# Editing a minibinder against an archaeal phosphoesterase

The surface this binder covers on its target, an archaeal phosphoesterase, is rich in aspartate and glutamate. It takes in the end of a helix, parts of two strands and the neighbouring loops, with a few nonpolar residues set among the acids. The binder is a helical miniprotein of 86 residues that meets this patch with its second, third and fourth helices.

Target sequence: MMIGILSDTHDNLKAIERLASELNEADVEVVLHAGDYVAPFTLPVLAKVECDEFIGVFGNNDGERDYLREKAEEVGFELVGEIFTGEVLGLRVAMIHGTEEAVVEALARCGEYDLVVYGHTHEPEERVVGDTLVVNPGEVCGYVTGRRTAALLDPDEKKVEFVEF

Starting binder: GPISPAEVEGLDAEEFERKMRRFIRILMEHVSPKDRRRLQRLLDSGEFDERALRIIGMIIVRNGMSEEAFELARALRRNYRELAAR

A model of the two together, with the target as the first chain:
Amino acid sequence: MMIGILSDTHDNLKAIERLASELNEADVEVVLHAGDYVAPFTLPVLAKVECDEFIGVFGNNDGERDYLREKAEEVGFELVGEIFTGEVLGLRVAMIHGTEEAVVEALARCGEYDLVVYGHTHEPEERVVGDTLVVNPGEVCGYVTGRRTAALLDPDEKKVEFVEF
Amino acid sequence: GPISPAEVEGLDAEEFERKMRRFIRILMEHVSPKDRRRLQRLLDSGEFDERALRIIGMIIVRNGMSEEAFELARALRRNYRELAAR
């Protein structure tokens, strides 16, 4: 039972297919996507992930939001807007794309969450602030860093593993 | 026999639940073992809300099911939203 954490998929369909294989091998139950889908046609490819739940927020490059919501509905994804807060597999989660670094830090420091997820920087990061785990999965697309990454989280152990594909 | 989209328009809550259960059972015959277990969990929970409909949508897509299955799922989602809207 695992949480898959990803961000910045953009339009790299091949990277998304490789990611889906990795997540399916890990038996991911929930996917958290921190934004920057950009192209609505990527959502049907993301739907190859055999999960129970896909929860996403919008990133700064998500301009076709009506089409993204329409496609998300067709494939069963939940796009919640600018920020997600809720309980996922026993963890109190906040997720935001992270265009404003100060907001990510405030969520990390407020003491209300077990997990804060962000993206935007395309750089994978794992850190702890008090009892809060903060995770940036890096970029699926690989266009900025040359590396294609996602994160796998064991919610029982609060343990993160980065996957490069 | 198969459920048509017209059969799921204007349903009350009891009819909606019966059609959802029937649809889920039909889907279970055509999906992967993992997805069959997911559909069984939905049947066991009896909670046929927006989350359940999202799970069904994902299952239909990844199992490459027919356009008729997709249209039926869409019609059920519309009916749920009508019931939820009061």

All structures and changes in binding described here come from computation, not from measurement. Each design makes one edit to the parent, meaning the best binder so far.

## Design 1: K34A

Is K34A a help, a hindrance or neither for binding the target?

Prediction: A hindrance. In the parent, Lys34 on binder helix 2 forms a salt bridge with Asp27 in a target loop. Alanine has neither the charge nor the reach to keep that pairing, and the edited binder cannot be placed on the target with confidence. The lost bridge is the likely cause, and Lys34 stays.

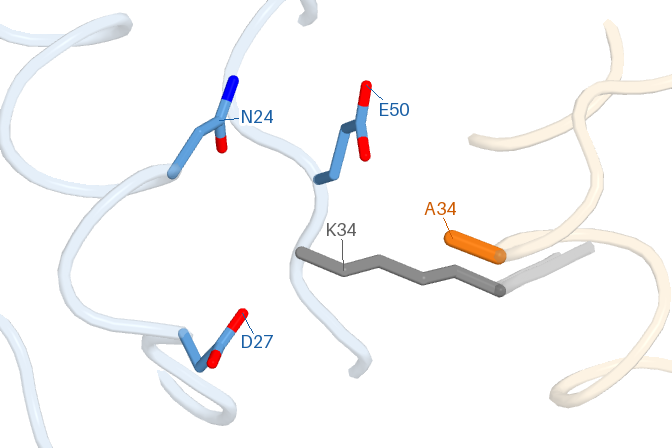
K34A, with the old side chain in gray, the new one in orange and target residues Asn24, Asp27 and Glu50 in blue. Dashes in these pictures mark polar contacts in a single prediction; some don't hold up in repeat predictions, and the text doesn't count them.

## Design 2: R51N

What does R51N do to the strength of the complex?

Prediction: It is expected to weaken it. Arg51, on binder helix 3, pairs with Glu53 on a target strand. Asparagine is polar but short and neutral, so it is probably a poor partner for that carboxylate. No reliable bound structure emerges to show what it does instead, and the edit is discarded.

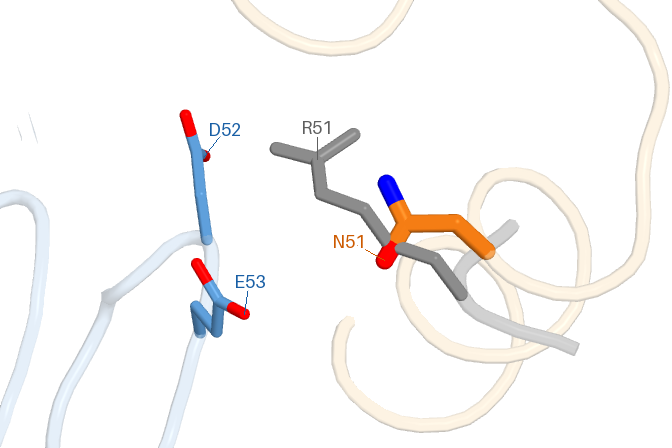
R51N, shown with target residues Asp52 and Glu53.

## Design 3: R54G

Would dropping R54G from the panel mean missing a better binder?

Prediction: No, drop it; predicted binding declines. Arg54 on binder helix 3 lies against target Gly76 and Glu78 and forms a salt bridge with the latter. Glycine removes the whole side chain and also tends to destabilize helices. Either effect could matter, and the modelled complex is too uncertain to separate them.

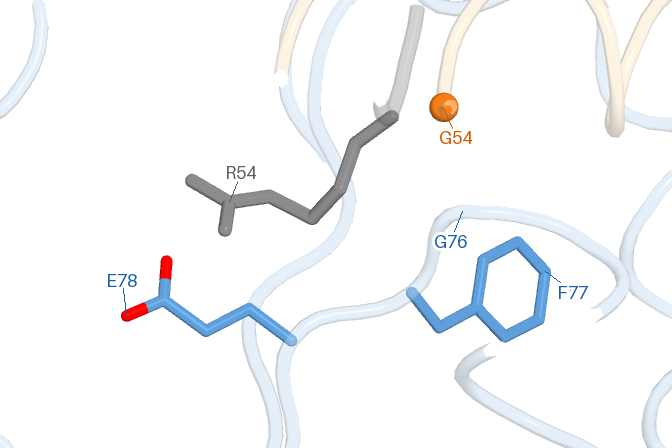
R54G, shown with target residues Gly76, Phe77 and Glu78.

## Design 4: F70Q

How does F70Q affect complex formation with the target?

Prediction: Complex formation is predicted to be largely unaffected. Phe70 on binder helix 4 only grazes target Glu74, and glutamine makes no lasting contact at all. The aromatic ring appears to contribute little in this parent. With nothing gained, the edit is not carried forward.

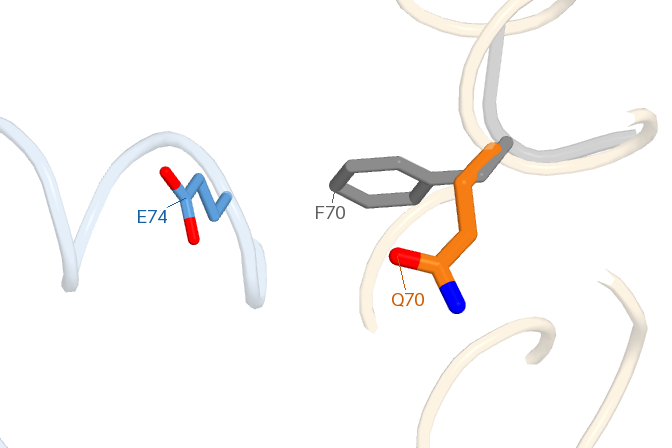
F70Q, shown with target residue Glu74.

## Design 5: N79T

If N79T were made, would binding to the target suffer?

Prediction: No, it is expected to hold steady. Position 79 is also on binder helix 4, and neither asparagine nor threonine engages the target consistently. Exchanging small polar residues here seems to matter little, and the parent is unchanged.

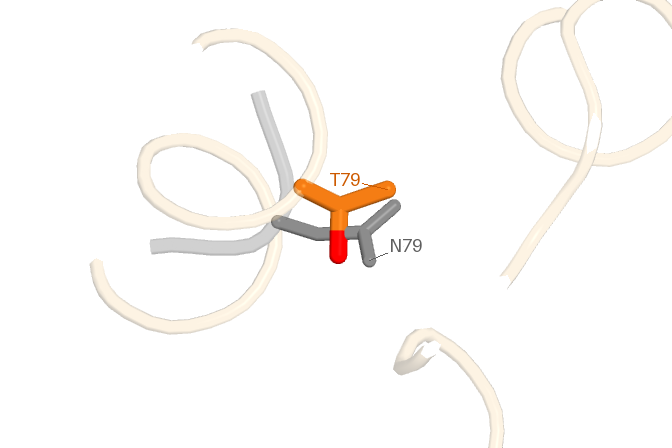
N79T, with no target residue close enough to be drawn.

## Design 6: K34W

What is the verdict on K34W: help, hindrance or neither?

Prediction: A hindrance to modelled binding. Tryptophan offers a large aromatic surface in place of the lysine that pairs with target Asp27, and the binder's placement becomes uncertain. Since both a small and a large neutral residue fare worse here, positive charge is probably what this position needs. The parent keeps its lysine.

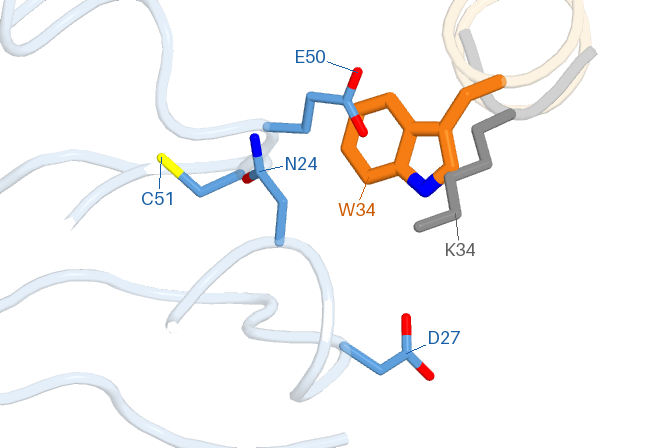
K34W, shown with target residues Asn24, Asp27, Glu50 and Cys51.

## Design 7: R77Y

What happens to the strength of the complex with R77Y?

Prediction: The computed strength falls. Arg77 on binder helix 4 rests against Glu73, near the end of a target helix. With tyrosine there is no dependable bound arrangement to inspect. A rigid, neutral ring plausibly suits this acidic neighbour less than a flexible, positive side chain does, and the edit is set aside.

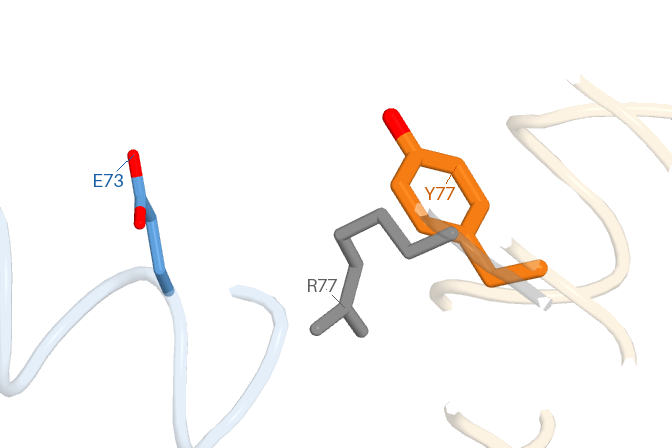
R77Y, shown with target residue Glu73.

## Design 8: R77K

Would leaving out R77K mean passing over a better binder?

Prediction: No, it is predicted to bind about the same. Where arginine leans on target Glu73, lysine forms a salt bridge with it. Set beside the tyrosine result, this suggests that a long, positive side chain matters more than arginine's particular shape. The parent retains Arg77.

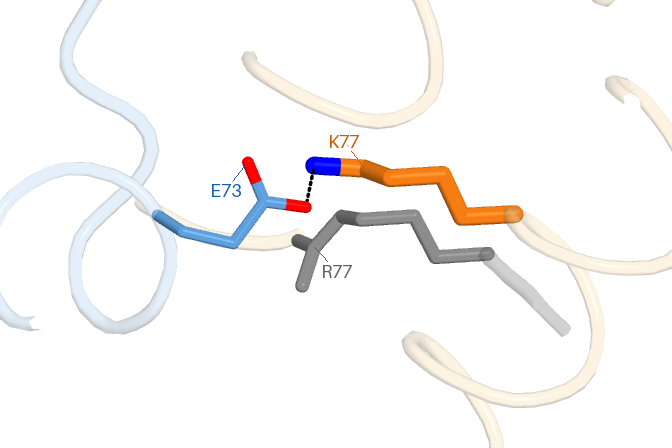
R77K, shown with target residue Glu73.

## Design 9: G57M

What outcome does G57M have for complex formation?

Prediction: Complex formation is predicted to be favored. Gly57 on binder helix 3 makes only glancing contact with target Val75, whereas methionine reaches across to lie against target Glu74. Even a glutamate offers nonpolar surface along its carbon stem, so the gain may come from filling a gap. Replacing glycine may also steady the helix.

Binder Arg62 loses a hydrogen bond to the backbone of target Val49, but the design still comes out ahead and becomes the parent.

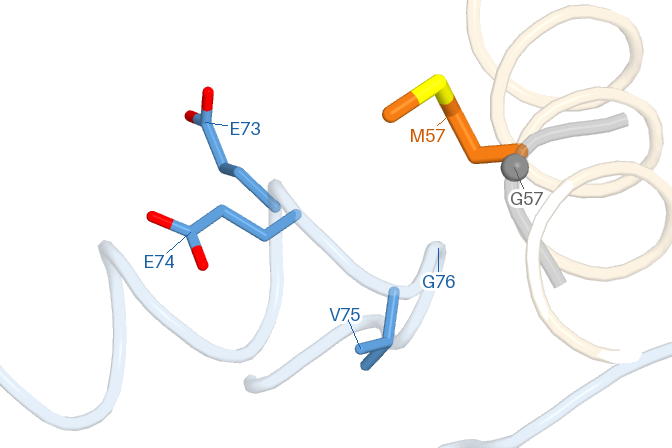
G57M, shown with target residues Glu73, Glu74, Val75 and Gly76.

## Design 10: M58N

Would binding suffer if M58N were made?

Prediction: Yes, predicted binding suffers badly. In the parent, Met58 on binder helix 3 nestles among target Asp52, Glu53, Gly76 and Phe77, spanning two stretches of the target chain. Asparagine is shorter and polar, and the binder carrying it finds no convincing position on the target. The likely lesson is that this spot needs nonpolar bulk despite the acids around it. Met58 stays.

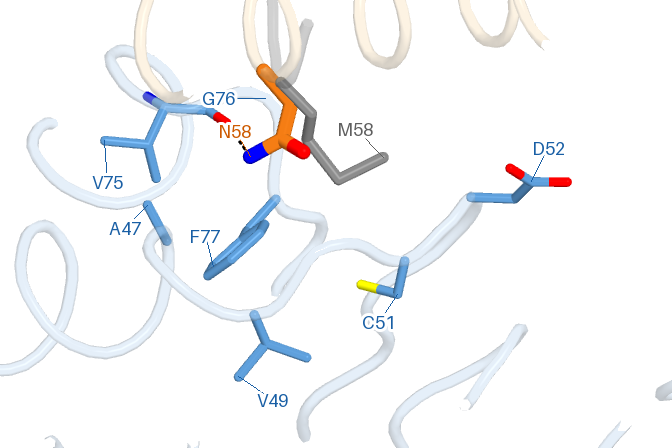
M58N, shown with target residues including Asp52, Val75, Gly76 and Phe77.

## Design 11: R74A

Does R74A help binding, hinder it or do neither?

Prediction: Neither, really. Arg74 on binder helix 4 has no persistent partner on the target, and neither does alanine. Removing this positive charge costs little, which suggests that the placement of charges counts for more than their total. The parent remains as it is.

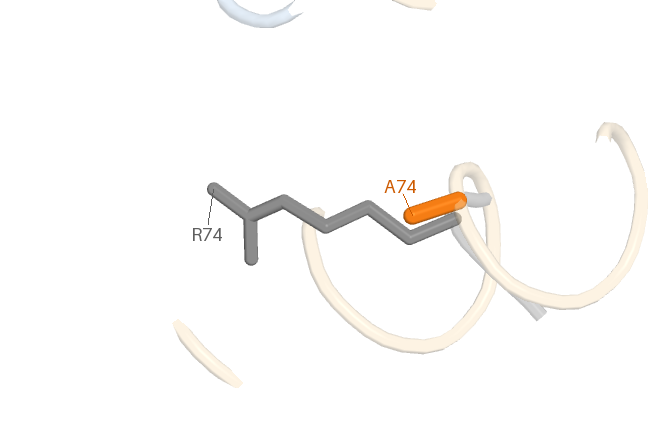
R74A, with no target residue near enough to be shown.

## Design 12: A69K

What does A69K do to the strength of the complex?

Prediction: It is expected to strengthen it. Neither alanine nor lysine at this position on binder helix 4 makes sustained contact with the target, so the contacts do not explain the gain. Longer-range attraction to the acidic surface is possible, although R74A shows that not every charge matters. Lys69 joins Met57 in the new parent.

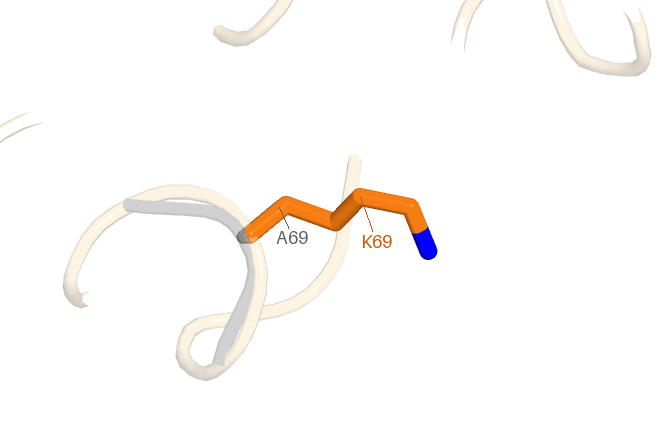
A69K, with no target residue close enough to appear.

## Design 13: R77L

If R77L were cut from the panel, would a better binder be lost?

Prediction: No, cut it; computed binding declines sharply. In this parent, binder Arg77 lies against target Glu73, forms a salt bridge with it and donates a hydrogen bond to its backbone. Leucine can make neither polar interaction and merely brushes that residue.

The effects also spread. Binder Arg54 loses its salt bridge to target Glu78, and binder Met57 comes away from target Glu74. New contacts appear, with Arg54 hydrogen bonding to the backbone of target Phe77 and binder Phe70 settling against Glu74, but they apparently fail to compensate. As with tyrosine and lysine, the result points to a need for positive charge at position 77.

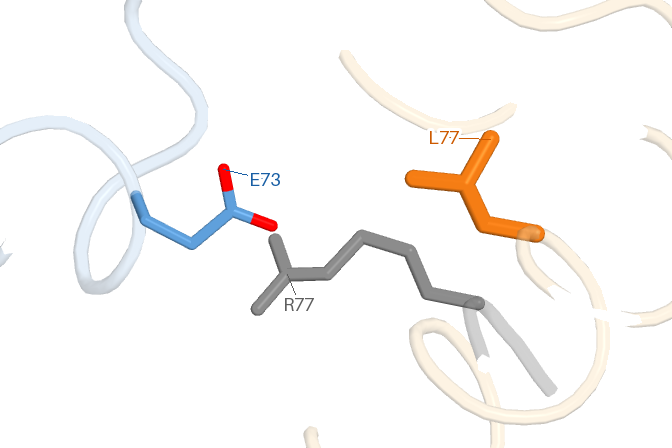
R77L, shown with target residue Glu73.

## Design 14: R74K

How does complex formation respond to R74K?

Prediction: It is predicted to stay about the same. Lysine preserves the charge and, like arginine and alanine at this position, has no regular contact with the target. Binder Phe70 gains contact with target Glu74, without a clear benefit to the design. The edit is not kept.

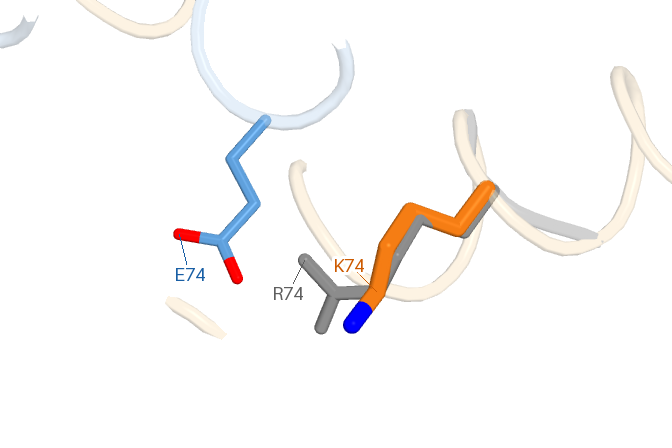
R74K, shown with target residue Glu74.

## Design 15: I55L

With I55L in place, would binding to the target suffer?

Prediction: No, it is expected to improve. Ile55 on binder helix 3 only just reaches Asp52 in a target loop, while leucine sits against it. The two side chains are the same size, but leucine branches farther from the backbone, which may fit this loop better and generally suits a helix.

Binder Arg51 loses its salt bridge to target Glu53 while remaining in contact with it. That bridge therefore seems dispensable here, and the cost of R51N may involve reach as well as charge. Leu55 is carried forward.

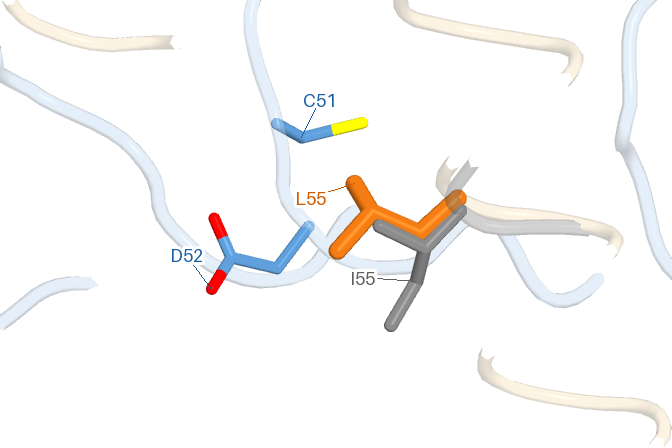
I55L, shown with target residues Cys51 and Asp52.

## The resulting binder: I55L/G57M/A69K

The best design overall combines I55L/G57M/A69K. It is predicted to bind far better than the starting binder, and its interface is modelled with confidence.

Final binder: GPISPAEVEGLDAEEFERKMRRFIRILMEHVSPKDRRRLQRLLDSGEFDERALRLIMMIIVRNGMSEEKFELARALRRNYRELAAR

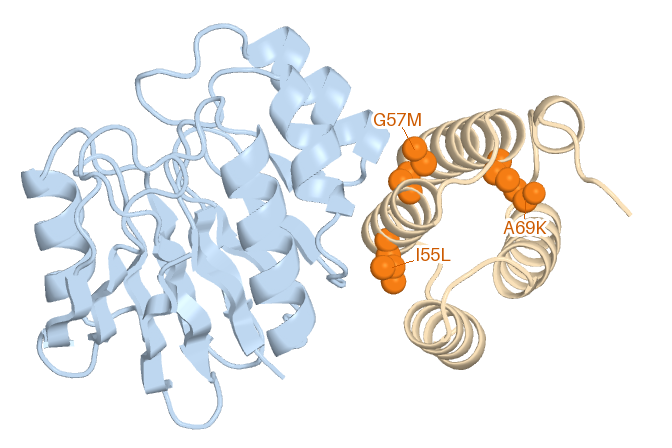
The whole final complex, with the target in pale blue, the binder in pale orange and the I55L/G57M/A69K side chains as orange spheres.

## What this target wants from a binder

The predictions favor a nonpolar centre on binder helix 3. Met58 spans the target segments around Asp52 and Gly76, supported by leucine at 55 against target Asp52 and methionine at 57 against target Glu74. Binder Val61, which no edit tests, adds contact with target Val75.

Around that centre, they favor long, positive side chains that reach particular acids: binder Lys34 for target Asp27, Arg51 for Glu53, Arg54 for Glu78, and arginine or lysine at 77 for Glu73. Lysine at 69 is also favored, for reasons the contacts leave open. In the final model, binder Arg38 and Arg41 pair with target Asp52, binder Arg81 pairs with target Glu73, and binder Arg62 hydrogen bonds to the backbone of target Val49 and Cys51, though their individual importance is untested.

Binder positions 70, 74 and 79 tolerate the edits tried without any predicted gain. The changes to avoid are a short polar residue at 58, short neutral residues at 51 or 54, and neutral replacements at 34 or 77, where bulk does not appear to substitute for charge.